# Fitting a minibinder to a TorD family chaperone

An arginine projects from a helix of the target, ringed by acidic side chains from the binder. Beside it lies a largely nonpolar strip edged with charged residues. The target is a molecular chaperone of the TorD family from Clostridiaceae, possibly a single domain of the protein.

Target sequence: MDSIKLWFMEREAVYSTLALFYRDNLSRGLKILKETDLLEKLSEYEDDIDLSGKAKVISGEMGGNKFNPGYEKELWEDYQRLFVGPGRILAPPWESVYESRDRLIFGKSELSVREFYHQFGLEVNPREAADHLAFELSFMARLCSIETCSDFQKVLEVLTVMENFLKEHLCKWVPAWRNCVNSNAKIGFWIELSNITEAWVMKDLKEIEKIIKNK

Starting minibinder, 92 residues: KKIFYFIMDKQLKEKRKKLRELKKKLKDGEISKDEFSDVKKYADEVKEELIEILEELRDEQSEDAQEIYIIALILIFATAKIAKLIFKILNE

The two are predicted to dock like this:
Amino acid sequence: MDSIKLWFMEREAVYSTLALFYRDNLSRGLKILKETDLLEKLSEYEDDIDLSGKAKVISGEMGGNKFNPGYEKELWEDYQRLFVGPGRILAPPWESVYESRDRLIFGKSELSVREFYHQFGLEVNPREAADHLAFELSFMARLCSIETCSDFQKVLEVLTVMENFLKEHLCKWVPAWRNCVNSNAKIGFWIELSNITEAWVMKDLKEIEKIIKNK
Amino acid sequence: KKIFYFIMDKQLKEKRKKLRELKKKLKDGEISKDEFSDVKKYADEVKEELIEILEELRDEQSEDAQEIYIIALILIFATAKIAKLIFKILNE
């Protein structure tokens, strides 16, 4: 297996794991973090001290015995306050909420991400808002899964779509969303995971920009 | 369905255990030159089996399938790190 395919597989794993957490699937997300070395691998990035530092913080928290059923219930309750409701959603996980004009779901960003998805034969149910963080992260994971057959031209085509999507969508609003999480979360786990989410998408954009610029 | 995913999860747990044991032996320097060749062959075989798991589960919609898929992805680059460590040791 060549290094390019491993590069994409690592990114697919990270994007998929983050998307799983933001689909309200806490138990499976925690299982993946506890039973694999994903956080340890993120903490070992020598070329991104910001990401590796954030990964070490959450890895240290996972190493204790505080993840019992009572604590997991508290994590789930905080998730509901931050991202779901039924009350006021404190850190809404939809891009269109962070658009300067409307702060409404189903805005301009929602249509734009659907165009990206359709380009690759993907569709989100019309009743769901396609600019939800989990869908945008899942799209990045899907791009990472595309078979390129060691064809460098195909690699560049996938990277260009990834760059455009990161610039036009994820990297544009995730920092503001993360600020909302950091300001409102009761449980540090969500602060650290949102910090990882932001650091990851910013790192990925920087790496992709370097690769494309050097060709 | 659930029985198939249970079997796949059990296989992944066994592969994870074996990889941890191999990594420890490599780190402790308890592996001979003949064992290096066997470790590389085993890591390549495990990687090939994990790729088959990815292909079987790639488009599956269930949450069990998605979990197993993500774990398999992470294990593939864990096996790649073992191969990279072997290459580094052999070239020193």

The arginine is target R28, and it pairs with E63, D64 and E67 at the beginning of the binder's third helix. That helix continues along the strip, presenting I70, I71, L73, I74, I76, F77 and A80, while R16 in the binder's first helix reaches target E35. All structures are models, and every effect on binding comes from calculation rather than experiment.

## 1. E67D and L73R

The first variant combines E67D and L73R in helix 3, and predicted binding is far weaker. The shorter D67 keeps the salt bridge to target R28 but no longer reaches K31 or I32. R73 pairs with target E12 while giving up the leucine's contact with A13. Either the lost reach or a bulky charge on the nonpolar strip could be responsible. The starting design remains the current lead.

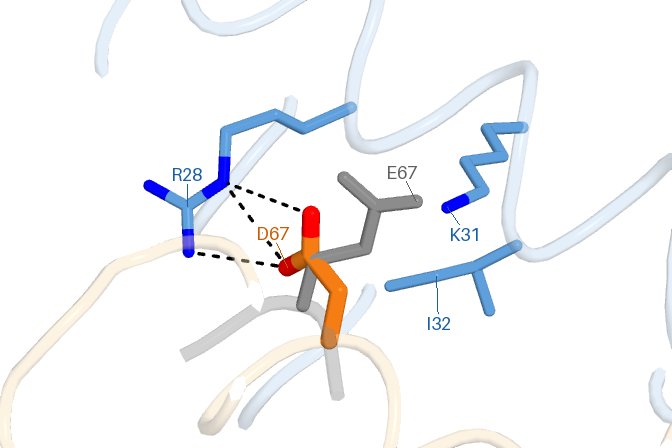
E67D, with the old side chain in gray, the new one in orange, and target R28, K31 and I32 in blue. Each close-up shows one of several predicted models, with close polar atoms joined by dashes; a bond that most other predictions lack is treated as absent in the text.

## 2. E63P

With E63P, at the beginning of helix 3, the design is a poorer predicted binder. The glutamate forms a hydrogen bond to target N25 and a salt bridge to R28. Proline still rests against R28 but can supply neither polar interaction, which probably explains the decline. E63 stays.

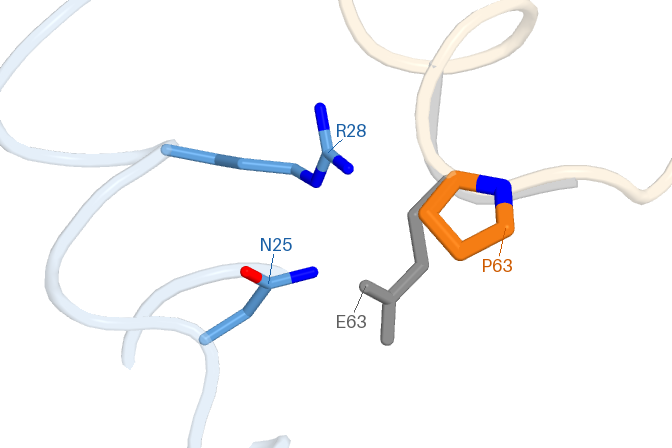
E63P beside target N25 and R28.

## 3. I70A

I70A trims a side chain in helix 3, and the modelled interaction gets much weaker. Isoleucine sits against target S16 and I32, whereas the alanine variant cannot be placed on the target with confidence. A methyl group is likely too small to fill this space, and the mutation is dropped.

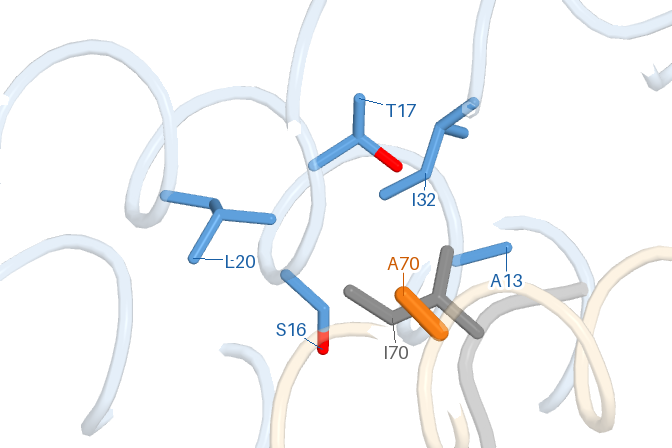
I70A among target A13, S16, T17, L20 and I32.

## 4. L73F and F77M

Changing neighbouring turns of helix 3 with L73F and F77M gives a variant that underperforms badly in silico. Position 73 still touches target M9, E12 and A13, and position 77 still touches M9, E10 and K41. These unchanged contacts do not explain the loss, and neither mutation is kept.

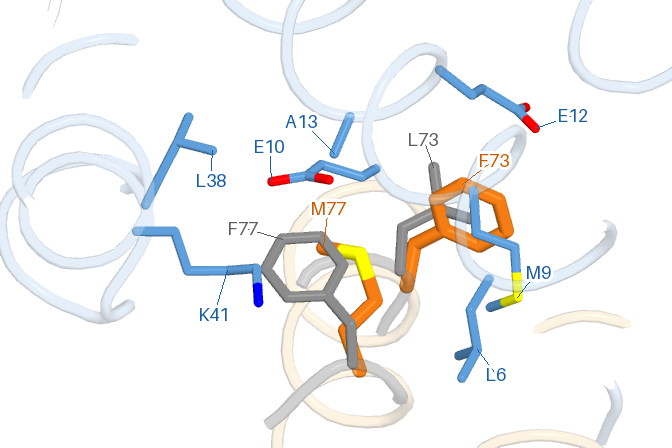
L73F and F77M with target L6, M9, E10, E12, A13, L38 and K41.

## 5. L73M

L73M alone makes the design a better predicted binder. Methionine meets the same target residues as leucine, M9, E12 and A13, so the gain may come from an unbranched, flexible chain settling more comfortably among them. Helix 1 also changes partners: binder K13 replaces R16 in the salt bridge to target E35, and binder D9 pairs with target K31, though close to the like-charged E35. This variant becomes the current lead.

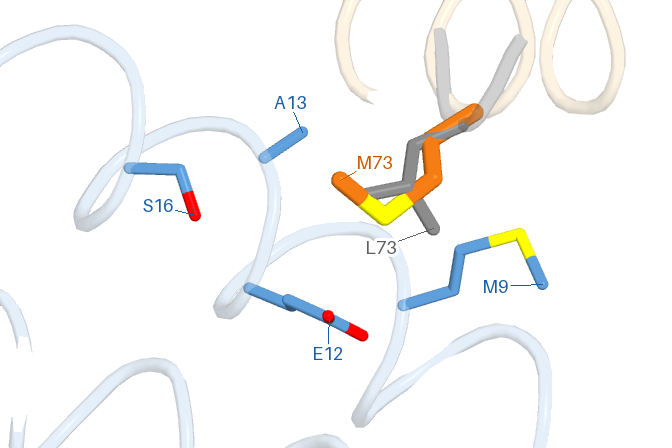
L73M against target M9, E12, A13 and S16.

## 6. I70S and I74K

I70S and I74K put polar side chains on the nonpolar face of helix 3, and predicted binding is far weaker than for the current lead. In the lead, I70 contacts target S16, L20 and I32, while I74 lies against T36 and L38. The variant has no reliable bound arrangement. Given the I70A result, serine might be enough to cause this, but the lysine's share is unknown. Both isoleucines stay.

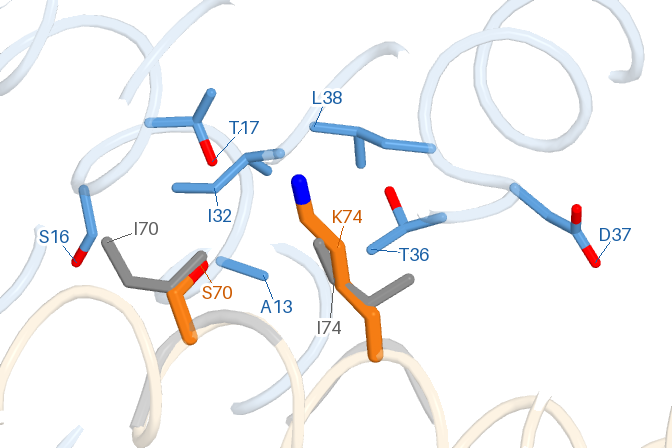
I70S and I74K, overlaid on the lead's pose, with target A13, S16, T17, I32, T36, D37 and L38.

## 7. I74N

The single mutation I74N is predicted to be harmless, though no improvement. Asparagine keeps the contact with target T36 and loses L38, and binder F77 slips away from target L6. Position 74 apparently accepts a small, neutral polar group, perhaps because the neighbouring threonine is itself partly polar. The lead is unchanged.

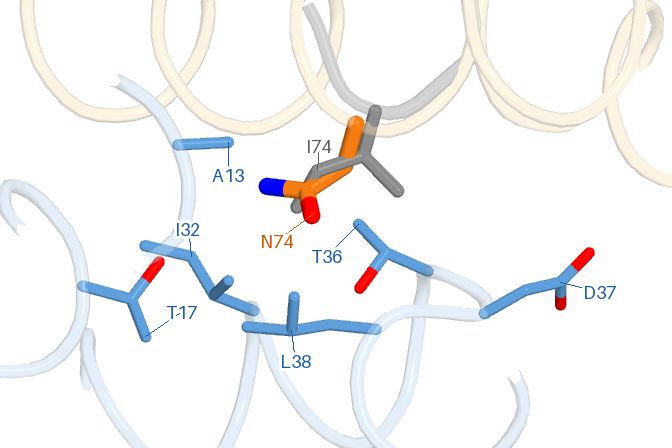
I74N near target A13, T17, I32, T36, D37 and L38.

## 8. M73Q

M73Q leaves predicted binding about where it was. Glutamine stays against target M9 and E12 and adds a hydrogen bond to E12, but loses A13. Hydrogen bonds from binder Q66 to target R23 and from binder Y69 to target E12 also disappear. Glutamine resembles methionine in length and flexibility, suggesting that shape matters more here than strict hydrophobicity. M73 is retained.

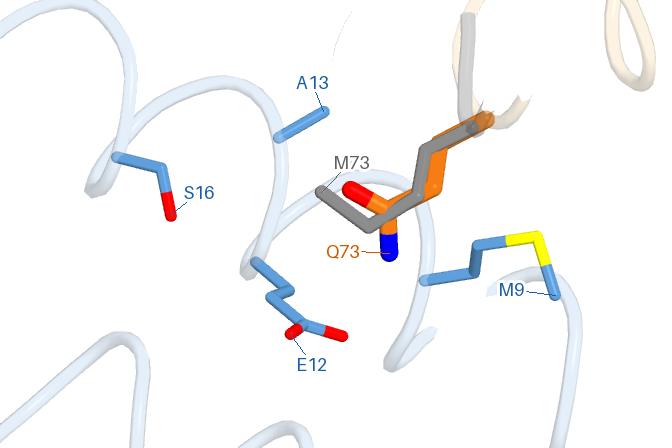
M73Q alongside target M9, E12, A13 and S16.

## 9. R16Q and M73F

Pairing R16Q in helix 1 with M73F in helix 3 yields a much poorer predicted binder. In the current lead, R16 lies over target E35 and T36, hydrogen bonds to their backbone and forms a salt bridge with D37. Q16 makes only a hydrogen bond to D37, although binder R20 and K23 pick up target T36 and D37, respectively.

F73 keeps the methionine's partners. Both variants carrying this ring fare badly, which casts suspicion on it, but each includes another mutation. The pair is set aside.

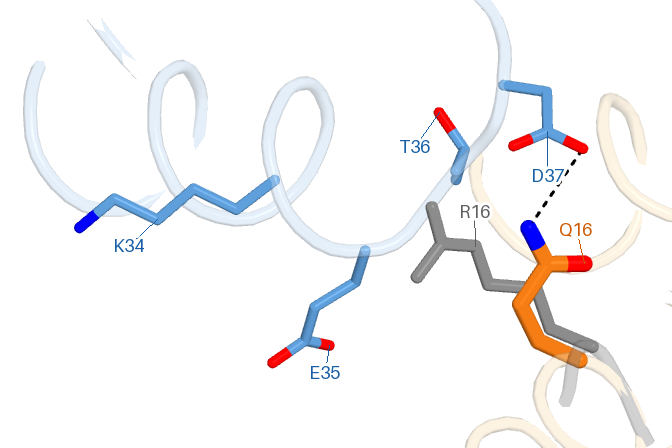
R16Q with target K34, E35, T36 and D37.

## 10. I70H

The modelled interaction gets far weaker with I70H. No dependable pose emerges once histidine replaces the isoleucine between target S16, L20 and I32. Histidine has ample bulk, so the likely problem is a flat, polar ring in a space suited to an aliphatic chain. The lead keeps I70.

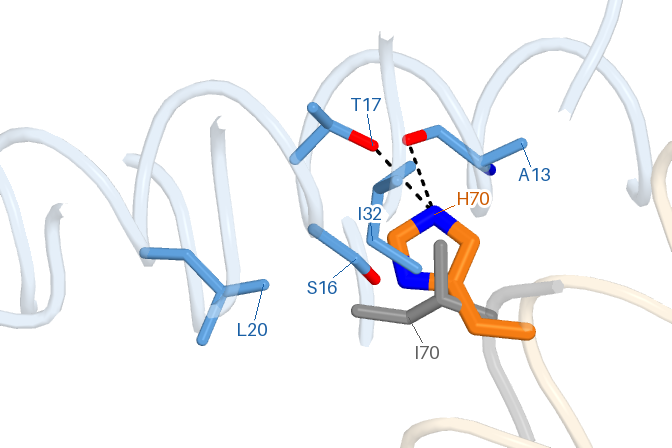
I70H surrounded by target A13, S16, T17, L20 and I32.

## 11. I70G

I70G removes the same side chain entirely and is predicted to be very harmful. Again the binder cannot be confidently positioned. Glycine offers nothing to replace the packing against target S16, L20 and I32, and it also tends to destabilize helices. Since helix-friendly alanine fares badly too, lost packing is the simpler explanation. The mutation is discarded.

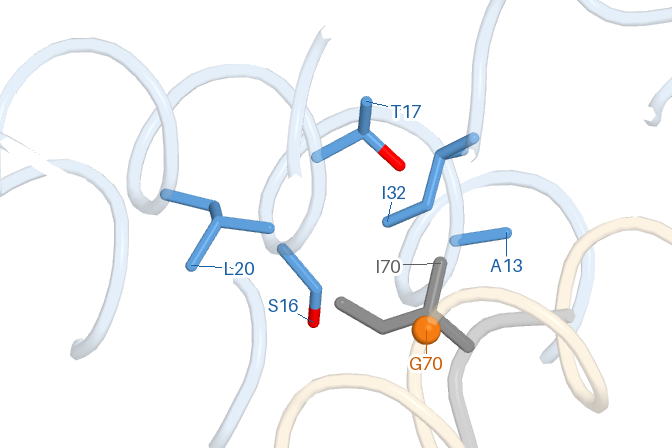
I70G facing target A13, S16, T17, L20 and I32.

## 12. F77R

Farther along helix 3, F77R performs about as well as the current lead in silico. Phenylalanine covers target L6, M9, E10 and A13. Arginine instead lies along E10 and K41 and forms a salt bridge with E44, at the price of approaching the positive charge of K41. The new ion pair may offset the lost nonpolar contact. The lead does not change.

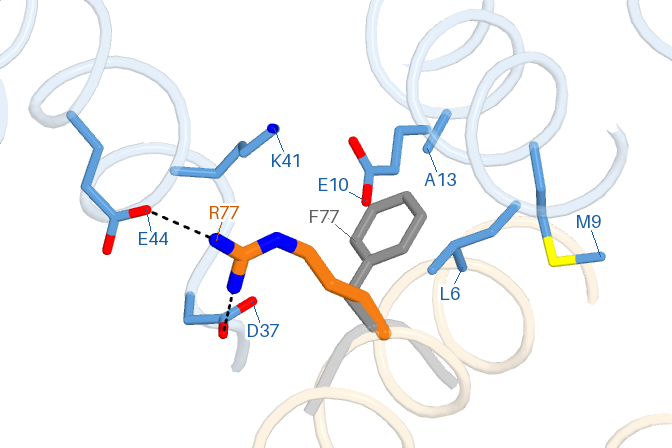
F77R with target L6, M9, E10, A13, D37, K41 and E44.

## 13. E67L

Predicted binding is much weaker after E67L. Leucine touches target R28, K31 and I32 but cannot form the glutamate's salt bridges to R28 and K31. Binder D9 also loses its pairing with K31, and binder R16 loosens its hold on target E35 and T36. A purely nonpolar group probably leaves the target's basic side chains without a suitable polar neighbour. E67 stays.

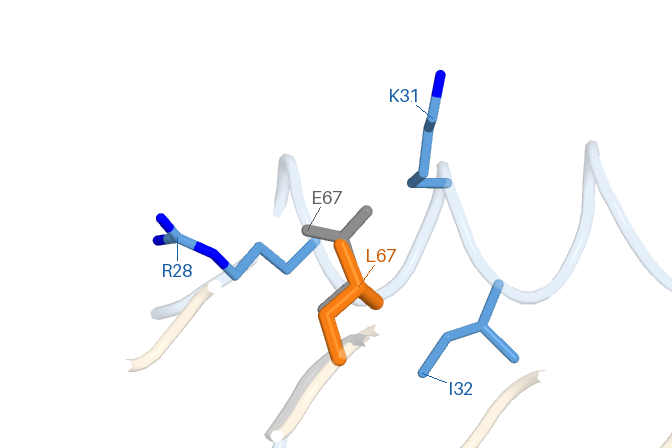
E67L next to target R28, K31 and I32.

## 14. I76L and F77V

Together, I76L and F77V in helix 3 make little difference to predicted binding. L76 touches target M9 as isoleucine does, while the smaller V77 keeps M9 and E10 but loses L6 and A13. Binder K81 trades its salt bridge with target E44 for contact with the like-charged K41, and binder Q66 and Y69 lose hydrogen bonds. An aromatic ring at 77 seems dispensable, but neither mutation is adopted.

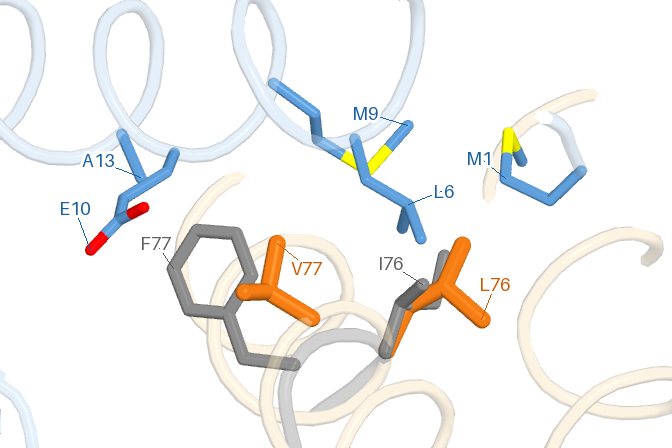
I76L and F77V near target M1, L6, M9, E10 and A13.

## 15. E67K

E67K reverses a charge in helix 3, and the variant underperforms in silico by a wide margin. Lysine lies against target R28 and I32, with its positive charge close to K31. Repulsion where glutamate offers salt bridges is a plausible cause, and the current lead stands.

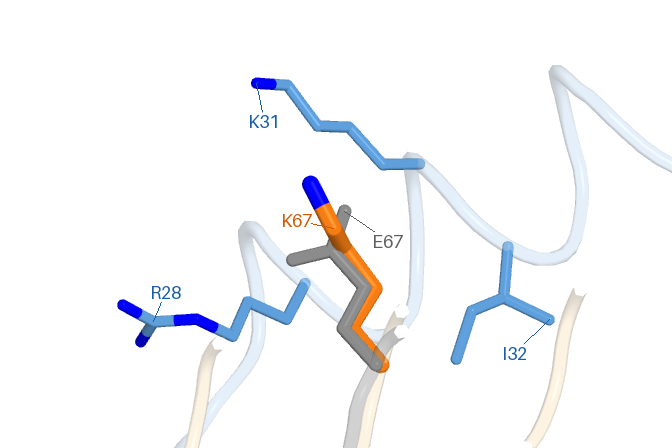
E67K alongside target R28, K31 and I32.

## 16. R16H and F77L

With R16H in helix 1 and F77L in helix 3, the modelled interaction gets stronger. H16 rests on target E35 and T36 without the arginine's hydrogen bonds or salt bridge. L77 keeps target L6, M9 and E10 and exchanges A13 for K41.

Elsewhere, binder K23 takes over from R20 in pairing with target D37, binder K27 gains salt bridges to target E40 and E44, and binder Y69 loses its hydrogen bond to target E12. The gain may reflect the leucine's fit or the new pairing along helix 1, and neither mutation can be credited alone. Both enter the current lead.

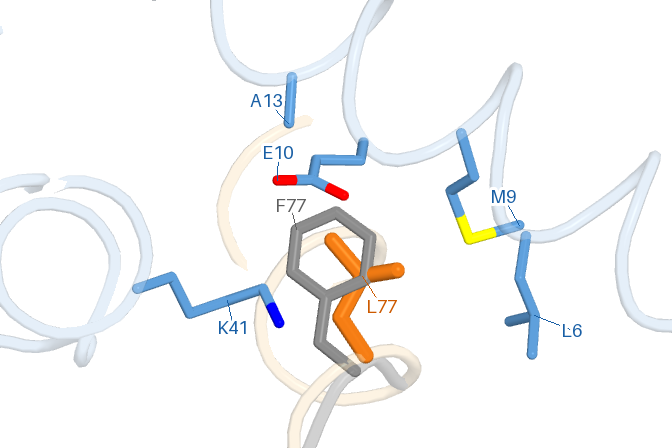
F77L against target L6, M9, E10, A13 and K41.

## 17. E67Q

On this new lead, E67Q is predicted to be neutral. Glutamine gives up the salt bridges to target R28 and K31 but stays against both, touches I32 and hydrogen bonds to the backbone of R28. A negative charge thus appears optional. Set against leucine and lysine, the result suggests a need for a polar group of about this length that is not positive. E67 is retained.

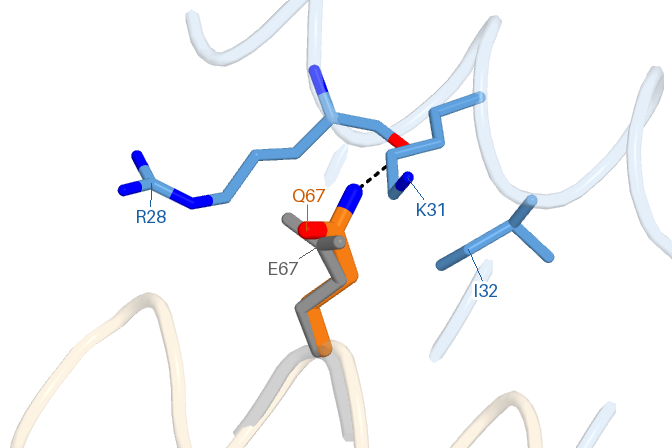
E67Q with target R28, K31 and I32.

## 18. S62D and I74V

A variant carrying S62D, in the loop before helix 3, and I74V roughly matches the current lead in silico. Neither serine nor aspartate at 62 makes lasting contact with the target. Valine preserves the packing against target T36 and L38 and loses A13, which suggests some room to spare at position 74. Neither mutation is carried forward.

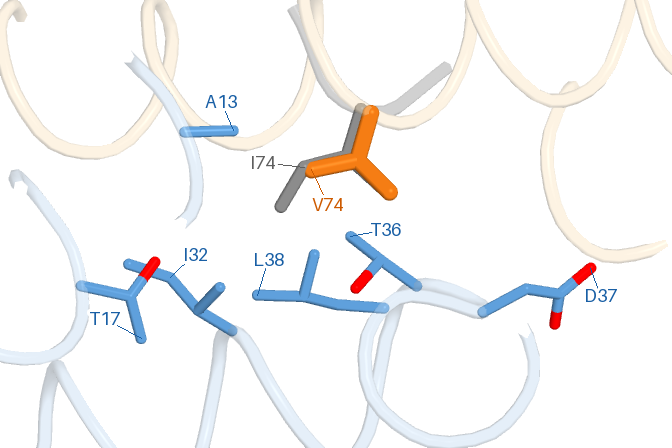
I74V among target A13, T17, I32, T36, D37 and L38.

## The final design

The best design is variant 16, which carries R16H, L73M and F77L. Its predicted binding is far stronger than that of the starting design, and its interface is modelled with confidence.

Final sequence: KKIFYFIMDKQLKEKHKKLRELKKKLKDGEISKDEFSDVKKYADEVKEELIEILEELRDEQSEDAQEIYIIAMILILATAKIAKLIFKILNE

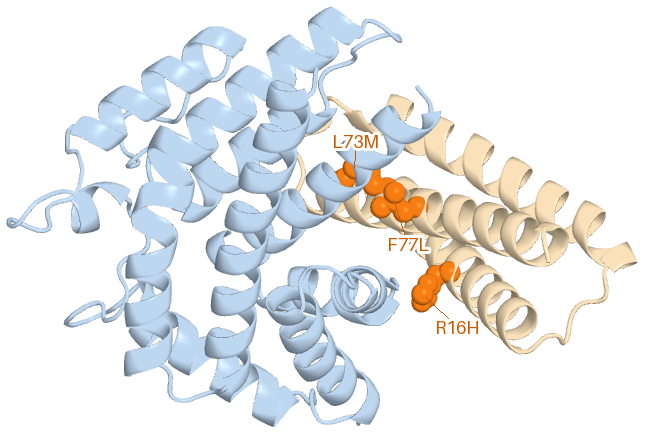
The whole final complex, with the target in pale blue, the binder in pale orange and the side chains that differ from the start as orange spheres.

## What this target wants from a binder

The predictions favor a helix that lays aliphatic side chains along the target's nonpolar strip. Binder I70, against target S16, L20 and I32, is the least forgiving position tested: every variant that replaces it loses a well-defined pose. At binder position 73, over target M9, E12 and A13, methionine is preferred to leucine, and the similarly shaped glutamine does about as well.

Binder positions 74 and 77 allow more freedom. Isoleucine, valine and asparagine all serve beside target T36. Leucine at 77 belongs to the best combination, while arginine and valine appear in variants that match their phenylalanine parent.

Around this core, the models favor complementary polar groups. Target N25, R28 and K31 suit glutamate at binder position 63 and glutamate or glutamine at 67. In the best design, binder H16 rests on target E35 and T36, while binder K13, K23, K27 and K81 meet the acidic edge formed by target E35, D37, E40 and E44, although these lysines are not tested by mutation.

The predictions argue against small or polar residues at 70, leucine or lysine at 67, and proline at 63. Phenylalanine or arginine at 73 and aspartate at 67 also deserve caution, though the evidence against them comes only from paired mutations.